A binder for this site on interleukin-17C from Salarias fasciatus had to cover mixed chemistry: strands carrying both positive and negative charges, next to loops with aromatic and polar side chains. The starting design was an 84-residue minibinder. Every structure and binding outcome here was computed, and none was measured.

Target sequence: MELTLQQIALLLALLSGVRTQRTQPCYAEHELERAAQRKLQHHYPQPAEPAPSAAGGGGACPIDLYAQMLRSSEHNDRSVSPWRYETVSLPDHYPSSYVRAACLCSGCIQINGSKISENFDFNSAALIQNRIFLKRQLCEDGKSYRLVPESVKVEVGCTCKKHFMWRTSSA

Starting binder: GEEEEIERLFQEAGDRPHIVAVRNADGSVTILVNGREVPLPINAEDFLRRAAEVGTVEPLSDNRYVLALSLEQMLEVIREVREQ

Predicted starting complex, target first:
Amino acid sequence: MELTLQQIALLLALLSGVRTQRTQPCYAEHELERAAQRKLQHHYPQPAEPAPSAAGGGGACPIDLYAQMLRSSEHNDRSVSPWRYETVSLPDHYPSSYVRAACLCSGCIQINGSKISENFDFNSAALIQNRIFLKRQLCEDGKSYRLVPESVKVEVGCTCKKHFMWRTSSA
Amino acid sequence: GEEEEIERLFQEAGDRPHIVAVRNADGSVTILVNGREVPLPINAEDFLRRAAEVGTVEPLSDNRYVLALSLEQMLEVIREVREQ
Repeated sequence: MELTLQQIALLLALLSGVRTQRTQPCYAEHELERAAQRKLQHHYPQPAEPAPSAAGGGGACPIDLYAQMLRSSEHNDRSVSPWRYETVSLPDHYPSSYVRAACLCSGCIQINGSKISENFDFNSAALIQNRIFLKRQLCEDGKSYRLVPESVKVEVGCTCKKHFMWRTSSA
Repeated sequence: GEEEEIERLFQEAGDRPHIVAVRNADGSVTILVNGREVPLPINAEDFLRRAAEVGTVEPLSDNRYVLALSLEQMLEVIREVREQ
């Protein structure tokens, strides 16, 4: 069996194209959500999300409510670095929103006998989980989209962290 | 003004103030000194960049940073960013 140089080059180009053509398929805009749901389900299973917390509370640490919050069995209420859950919109992504933790305090809650206060020798710091979303990206035809995985840092809770760097800052 | 409030809060906090900068949704910054808020009409990213040059800035979350700055350094940064 003899092949011309052009036939060999075409076969090699086809084999190279298969190896290098890890392109995402393009979808019409109305197909995106269903296509994204299938891709997430098969390749990037999504974690269960907590329900967003009810609206309430300003930016202040909930010192005056903490005794009441301790009646809860939920980690976000019982923590000395308590947090609430909030929904964040993520346009052009699938899912198009997610739930994150928002720390309620700057320091950490301290209980001395019956006194509840904020202890500023510590920080409330976010715990991060990386999560894969699909972001839509316009295809070359200018009217259909591919779905590209994107790692997003999601705050999933808060921890009470001792000031390691705090002691090294004085001059 | 805001500078006088920050001075007062530093004095109330004593020798080891706990300072947090919060980047607001509108791009401005709020300073917390031992949990007491002072909103500032200055750009948060400019403030944080300059604060990191003169002192220490450590992220706590997406929009919150713990700071190690003296009162004088804090006021210097606020004044410089305000004059931009």

Each mutant was made from the baseline, meaning the best design up to that point. All mutations were in the binder.

The first mutant combined T56R and D62H. T56, on strand 4, had no lasting target contact, while loop residue D62 formed a salt bridge with target R100 and a backbone hydrogen bond to target E155. Applied to the starting design, the pair favored predicted binding and became the baseline. H62 kept the backbone bond and both hydrogen-bonded to and lay against R100 and E155, while R56 reached target W166. Histidine may suit these opposite charges because it can both donate and accept hydrogen bonds, though either mutation could have contributed.

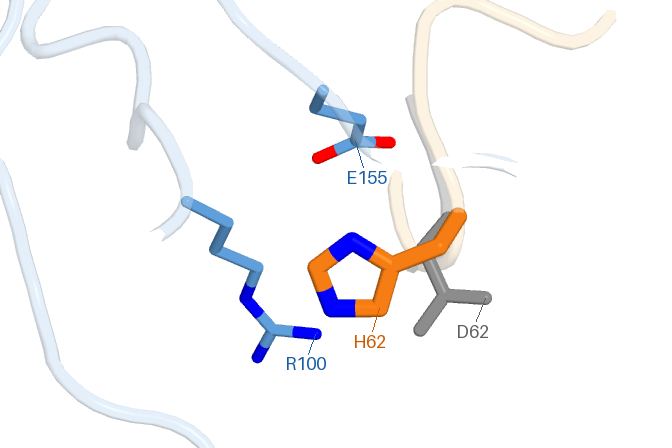
D62H beside target R100 and E155, with the old side chain gray, the new one orange and target residues blue. Only one of the repeated predictions is pictured each time, with dashes for its possible hydrogen bonds; only those that persist from model to model count as bonds in the text.

N34W was paired with V66G. Loop residue N34 rested on target F120, and V66, on strand 5, grazed target N123 and H163. Against the baseline, this mutant was predicted to be a poorer binder. W34 still lay on F120, and G66 only brushed target F164. Glycine tends to destabilize strands, which may explain the loss.

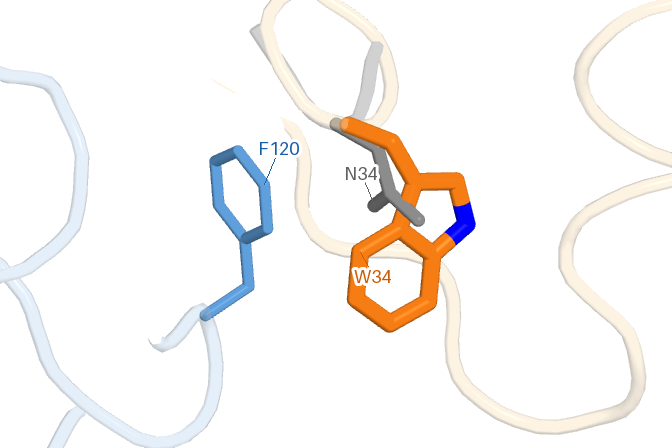
N34W beside target F120.

D15E also came with V66G. The backbone of loop residue D15 hydrogen-bonded to target T168, and V66 made its light contacts with N123 and H163. The pair weakened the modelled interaction. Neither new residue held a steady contact, so the lost bond and a looser strand were both plausible causes.

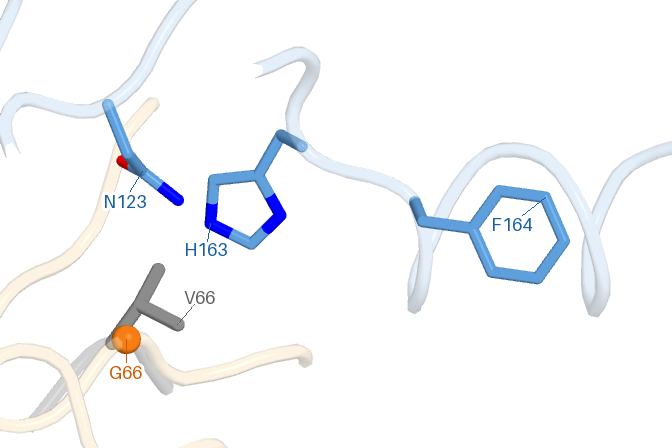
V66G with target N123, H163 and F164.

G35M and L69Q altered loop residues that lightly touched target F120 and T168, respectively. After these mutations, predicted affinity was much lower. M35 lay against target E118 and F120, while Q69 had no stable contact. The added packing did not account for the drop; the loop may have needed glycine's backbone freedom, or leucine may have supported the fold.

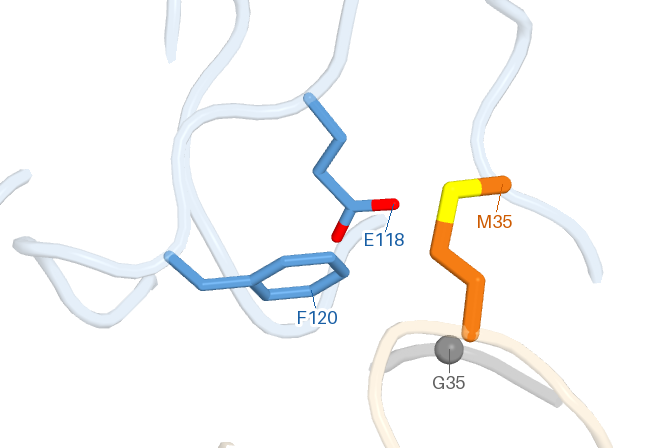
G35M with target E118 and F120.

R16L and R56M replaced a loop arginine resting on target M165 and the strand arginine resting on target W166. Applied to the baseline, they were roughly neutral for predicted binding and were not kept. L16 leaned on target H163 and M165, and M56 skimmed target R167. Neither positive charge appeared essential, although new hydrogen bonds from binder P17 and H18 may have offset a loss.

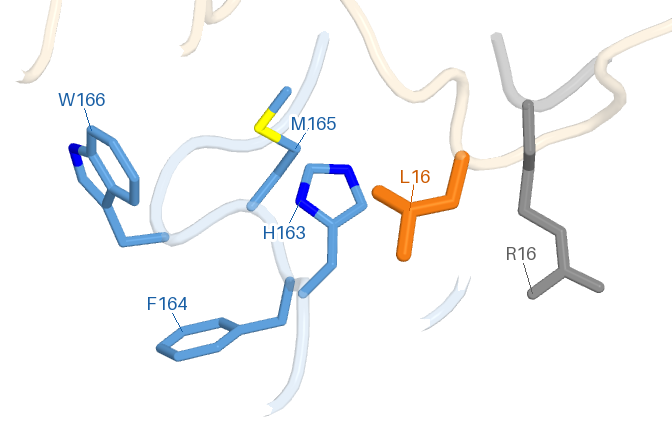
R16L with target H163, F164, M165 and W166.

H62S was combined with V66G. H62 bonded to and lay against target R100 and E155, while V66 sat at the fringe of target N123 and H163. This mutant was predicted to be a far poorer binder than the baseline. S62 preserved the hydrogen bonds but not the packing, and binder R64 lost its bond to target S106. The ring's bulk probably mattered, though the strand glycine confounded the comparison.

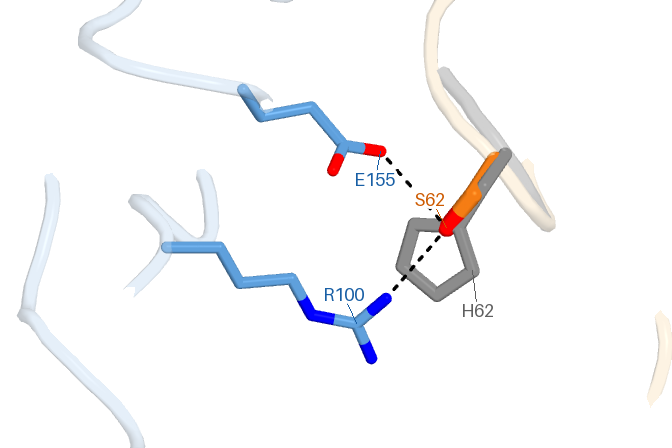
H62S with target R100 and E155.

H18N came with S28T. Loop residue H18 lay against target S106, F120 and H163 and hydrogen-bonded to target N123; S28, on strand 2, had no regular contact. The pair strengthened the modelled interaction and became the baseline. N18 retained the N123 bond and F120 packing, and added bonds to the target backbone at F120 and F122. A compact amide plausibly fitted that backbone better than a ring. T28 stayed off the target, but an effect on the fold could not be excluded.

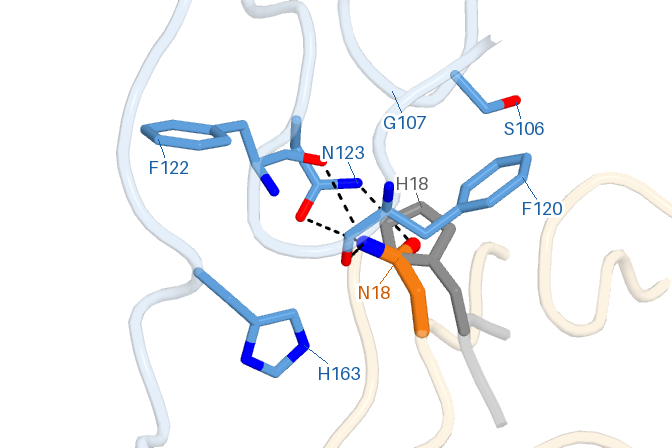
H18N with target S106, F120, F122, N123 and H163.

L60E and A68G changed strands 4 and 5. L60 covered target N123 and A125 and paired backbone to backbone with target A126, while A68 nestled against target F164 and M165. Predicted affinity was lower afterward. E60 kept the backbone pairing and gained a salt bridge to target K161, but no longer covered N123, and G68 made only glancing contacts. The new charge pair apparently failed to make up for lost nonpolar surface or a more flexible strand.

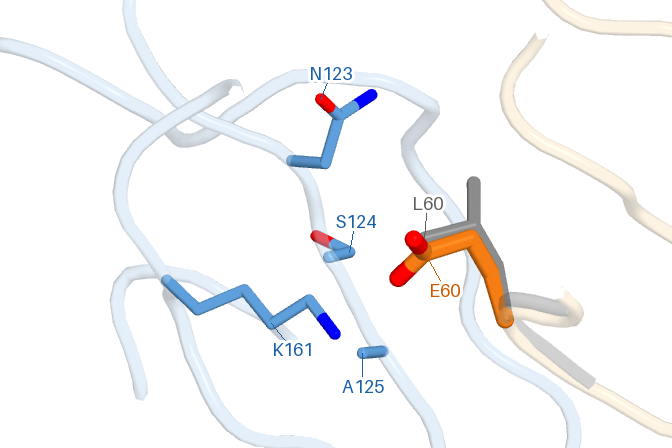
L60E with target N123, S124, A125 and K161.

N34R and R56E replaced residues that now rested on target F120 and F164, respectively. Applied to the baseline, they left predicted binding about level and were set aside. R34 stayed on F120, and E56 settled against target M165. Tolerance of a charge reversal suggested that position 56 supplied no essential electrostatic attraction.

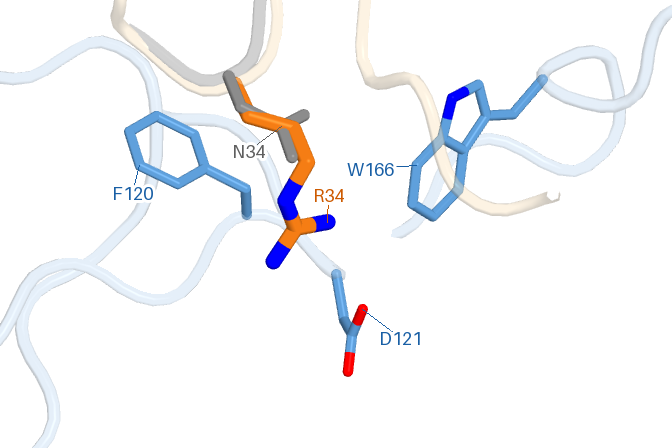
N34R with target F120, D121 and W166.

N34W returned alongside the reversion H62D. N34 lay on target F120, and H62 spanned target R100 and E155. Against the baseline, the pair was predicted to make a poorer binder. W34 remained on F120. D62 recovered its salt bridge to R100 but gave up the packing, and binder R64 switched from target S106 to the backbone of target S124. This fitted a preference for histidine at 62, without isolating it.

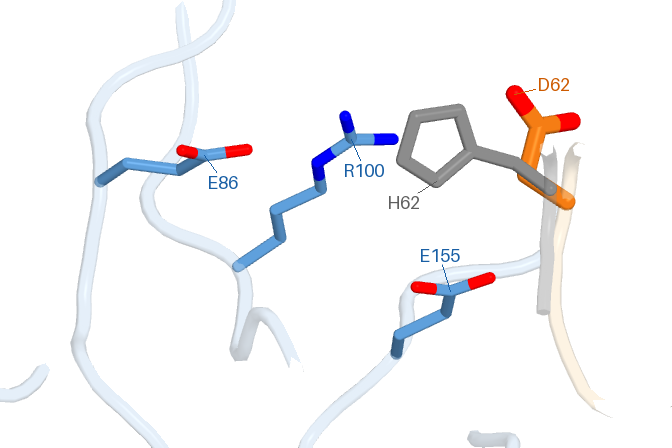
H62D with target E86, R100 and E155.

N18V was tested with E58R. N18 hydrogen-bonded to target F120, F122 and N123, while E58, on strand 4, formed a salt bridge with target K161 and lay against target F164. The pair greatly weakened the modelled interaction, and no reliable bound arrangement emerged. Valine cannot make side-chain hydrogen bonds, and arginine would put a positive charge near K161, so either could have been responsible.

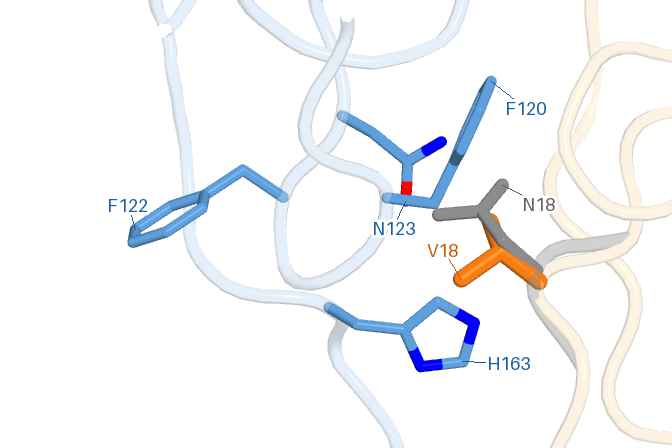
N18V laid onto the baseline's pose, with target F120, F122, N123 and H163.

R16Q and R64K again replaced arginines. R16 lay on target W166 and bonded to its backbone, close to the like charge of target K162; R64, on strand 5, hydrogen-bonded to target S106. After these mutations, predicted affinity was about the same, and the baseline stood. Q16 still rested on W166, while K64 merely brushed target C103 and C105. Relief of charge repulsion may have balanced the lost bonds.

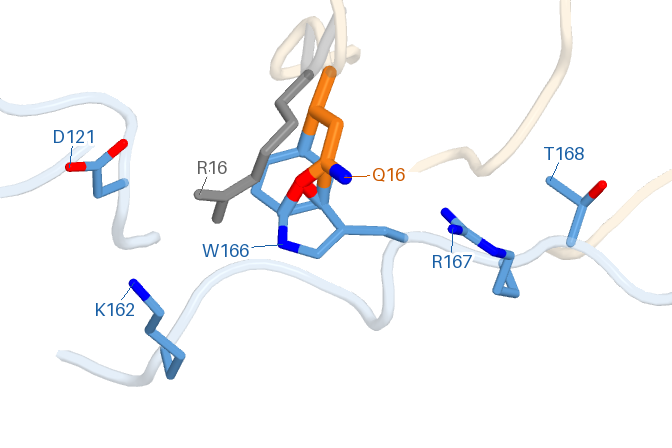
R16Q with target D121, K162, W166, R167 and T168.

P17E and G35A changed loop residues in slight contact with target H163 and F120, respectively. Applied to the baseline, they strongly disfavored predicted binding, and the binder could not be placed with confidence. Such faint contacts explained little. Proline restricts a backbone and glycine permits unusual turns, so altered loop shape was a likelier cause.

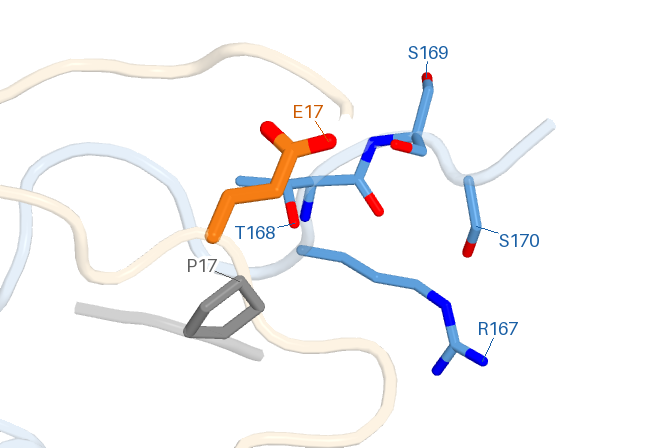
P17E laid onto the baseline's pose, with target R167, T168, S169 and S170.

L60R was combined with H62S. L60 covered target N123 and A125 beside its backbone pairing with A126, and H62 engaged target R100 and E155. The mutant was predicted to be a far poorer binder, with no dependable docking position. Losing both the leucine and the ring probably undermined this stretch of interface, though their shares could not be separated.

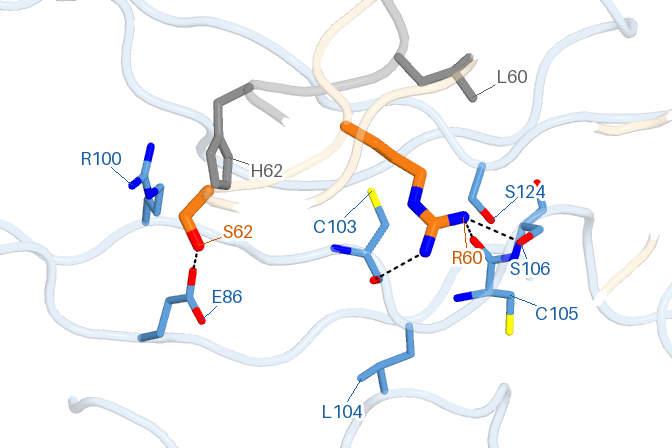
L60R and H62S with target E86, R100, C103, L104, C105, S106 and S124.

R64K reappeared with L67K, also on strand 5. R64 bonded to target S106, and L67 just reached target F164. The pair weakened the modelled interaction. K64 bonded to the backbone of target C103 instead, K67 made no lasting contact, and binder E58 came off F164. Since R64K had been tolerated alongside R16Q, suspicion fell on L67K, unless R16Q had masked a cost.

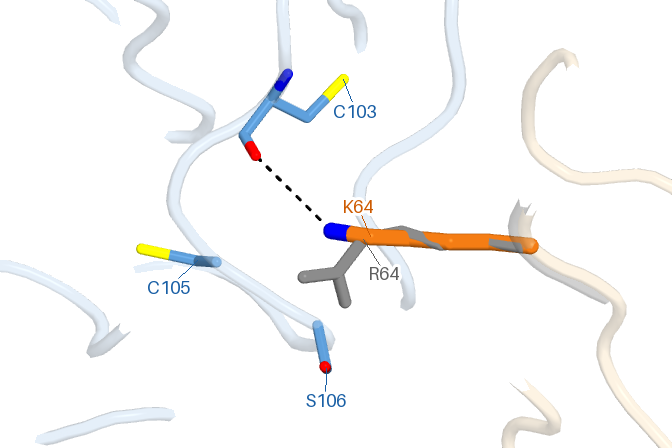
R64K with target C103, C105 and S106.

S70M and E72Q altered a loop residue and a helix 3 residue, neither in steady contact with the target. After these mutations, predicted affinity was much lower, and no trustworthy complex was obtained. The contacts offered no explanation, although serine and glutamate can both stabilize the start of a helix.

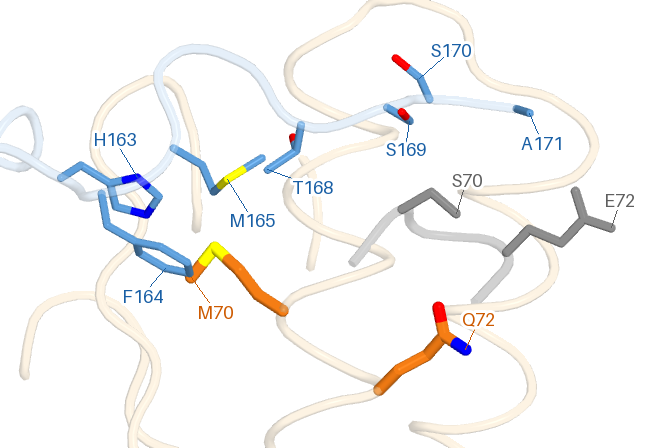
S70M and E72Q laid onto the baseline's pose, with target H163, F164, M165 and T168 through A171.

N34W was then paired with Y65W. N34 rested on target F120, and Y65, on strand 5, had no consistent target contact. Applied to the baseline, the pair favored predicted binding and was kept. W34 lay on F120, now joined by binder L32, and binder R16 engaged target H163 and M165. Meanwhile, N18 lost its bond to target F122, and R56 and E58 left target F164. W65 made no steady contact, so any effect was presumably through the fold. N34W had also appeared in two losing mutants, so its value either depended on its partner or was small.

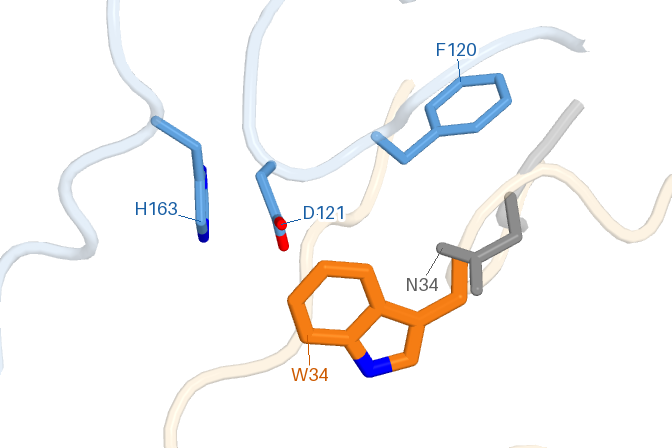
N34W with target F120, D121 and H163.

That mutant was the best overall, and was predicted to bind far better than the starting design, with a confidently modelled interface. It carried H18N, S28T, N34W, T56R, D62H and Y65W.

Final binder: GEEEEIERLFQEAGDRPNIVAVRNADGTVTILVWGREVPLPINAEDFLRRAAEVGRVEPLSHNRWVLALSLEQMLEVIREVREQ

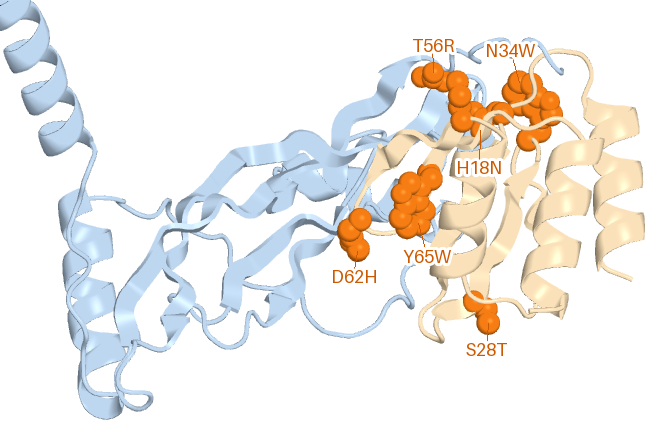
The final complex, with the target pale blue, the binder pale orange and side chains that differ from the start as orange spheres.

For this target, the predictions favored histidine at binder position 62, offering both hydrogen bonds and packing to target R100 and E155, and a nonpolar leucine at 60, covering target N123 and A125 beside the backbone pairing with A126. They favored a small amide at 18, bonding to target N123 and the F120 backbone, with binder L32 and W34 against F120. Binder R64 bonded along target C103, L104 and S106, although lysine was tolerated in one pairing. Positions 16 and 56, facing the target loop around M165 and W166, accepted varied side chains.

The predictions disfavored mutants that put a charge at 60 or 67, aspartate or serine at 62, valine at 18 with arginine at 58, or glycine into strand 5. Mutants that replaced P17, G35, L69, S70 or E72 also fared badly, despite those residues having little target contact. Because mutations always came in pairs, these preferences remained inferences, but they pointed toward preserving the binder's loops and strands as much as toward adding contacts.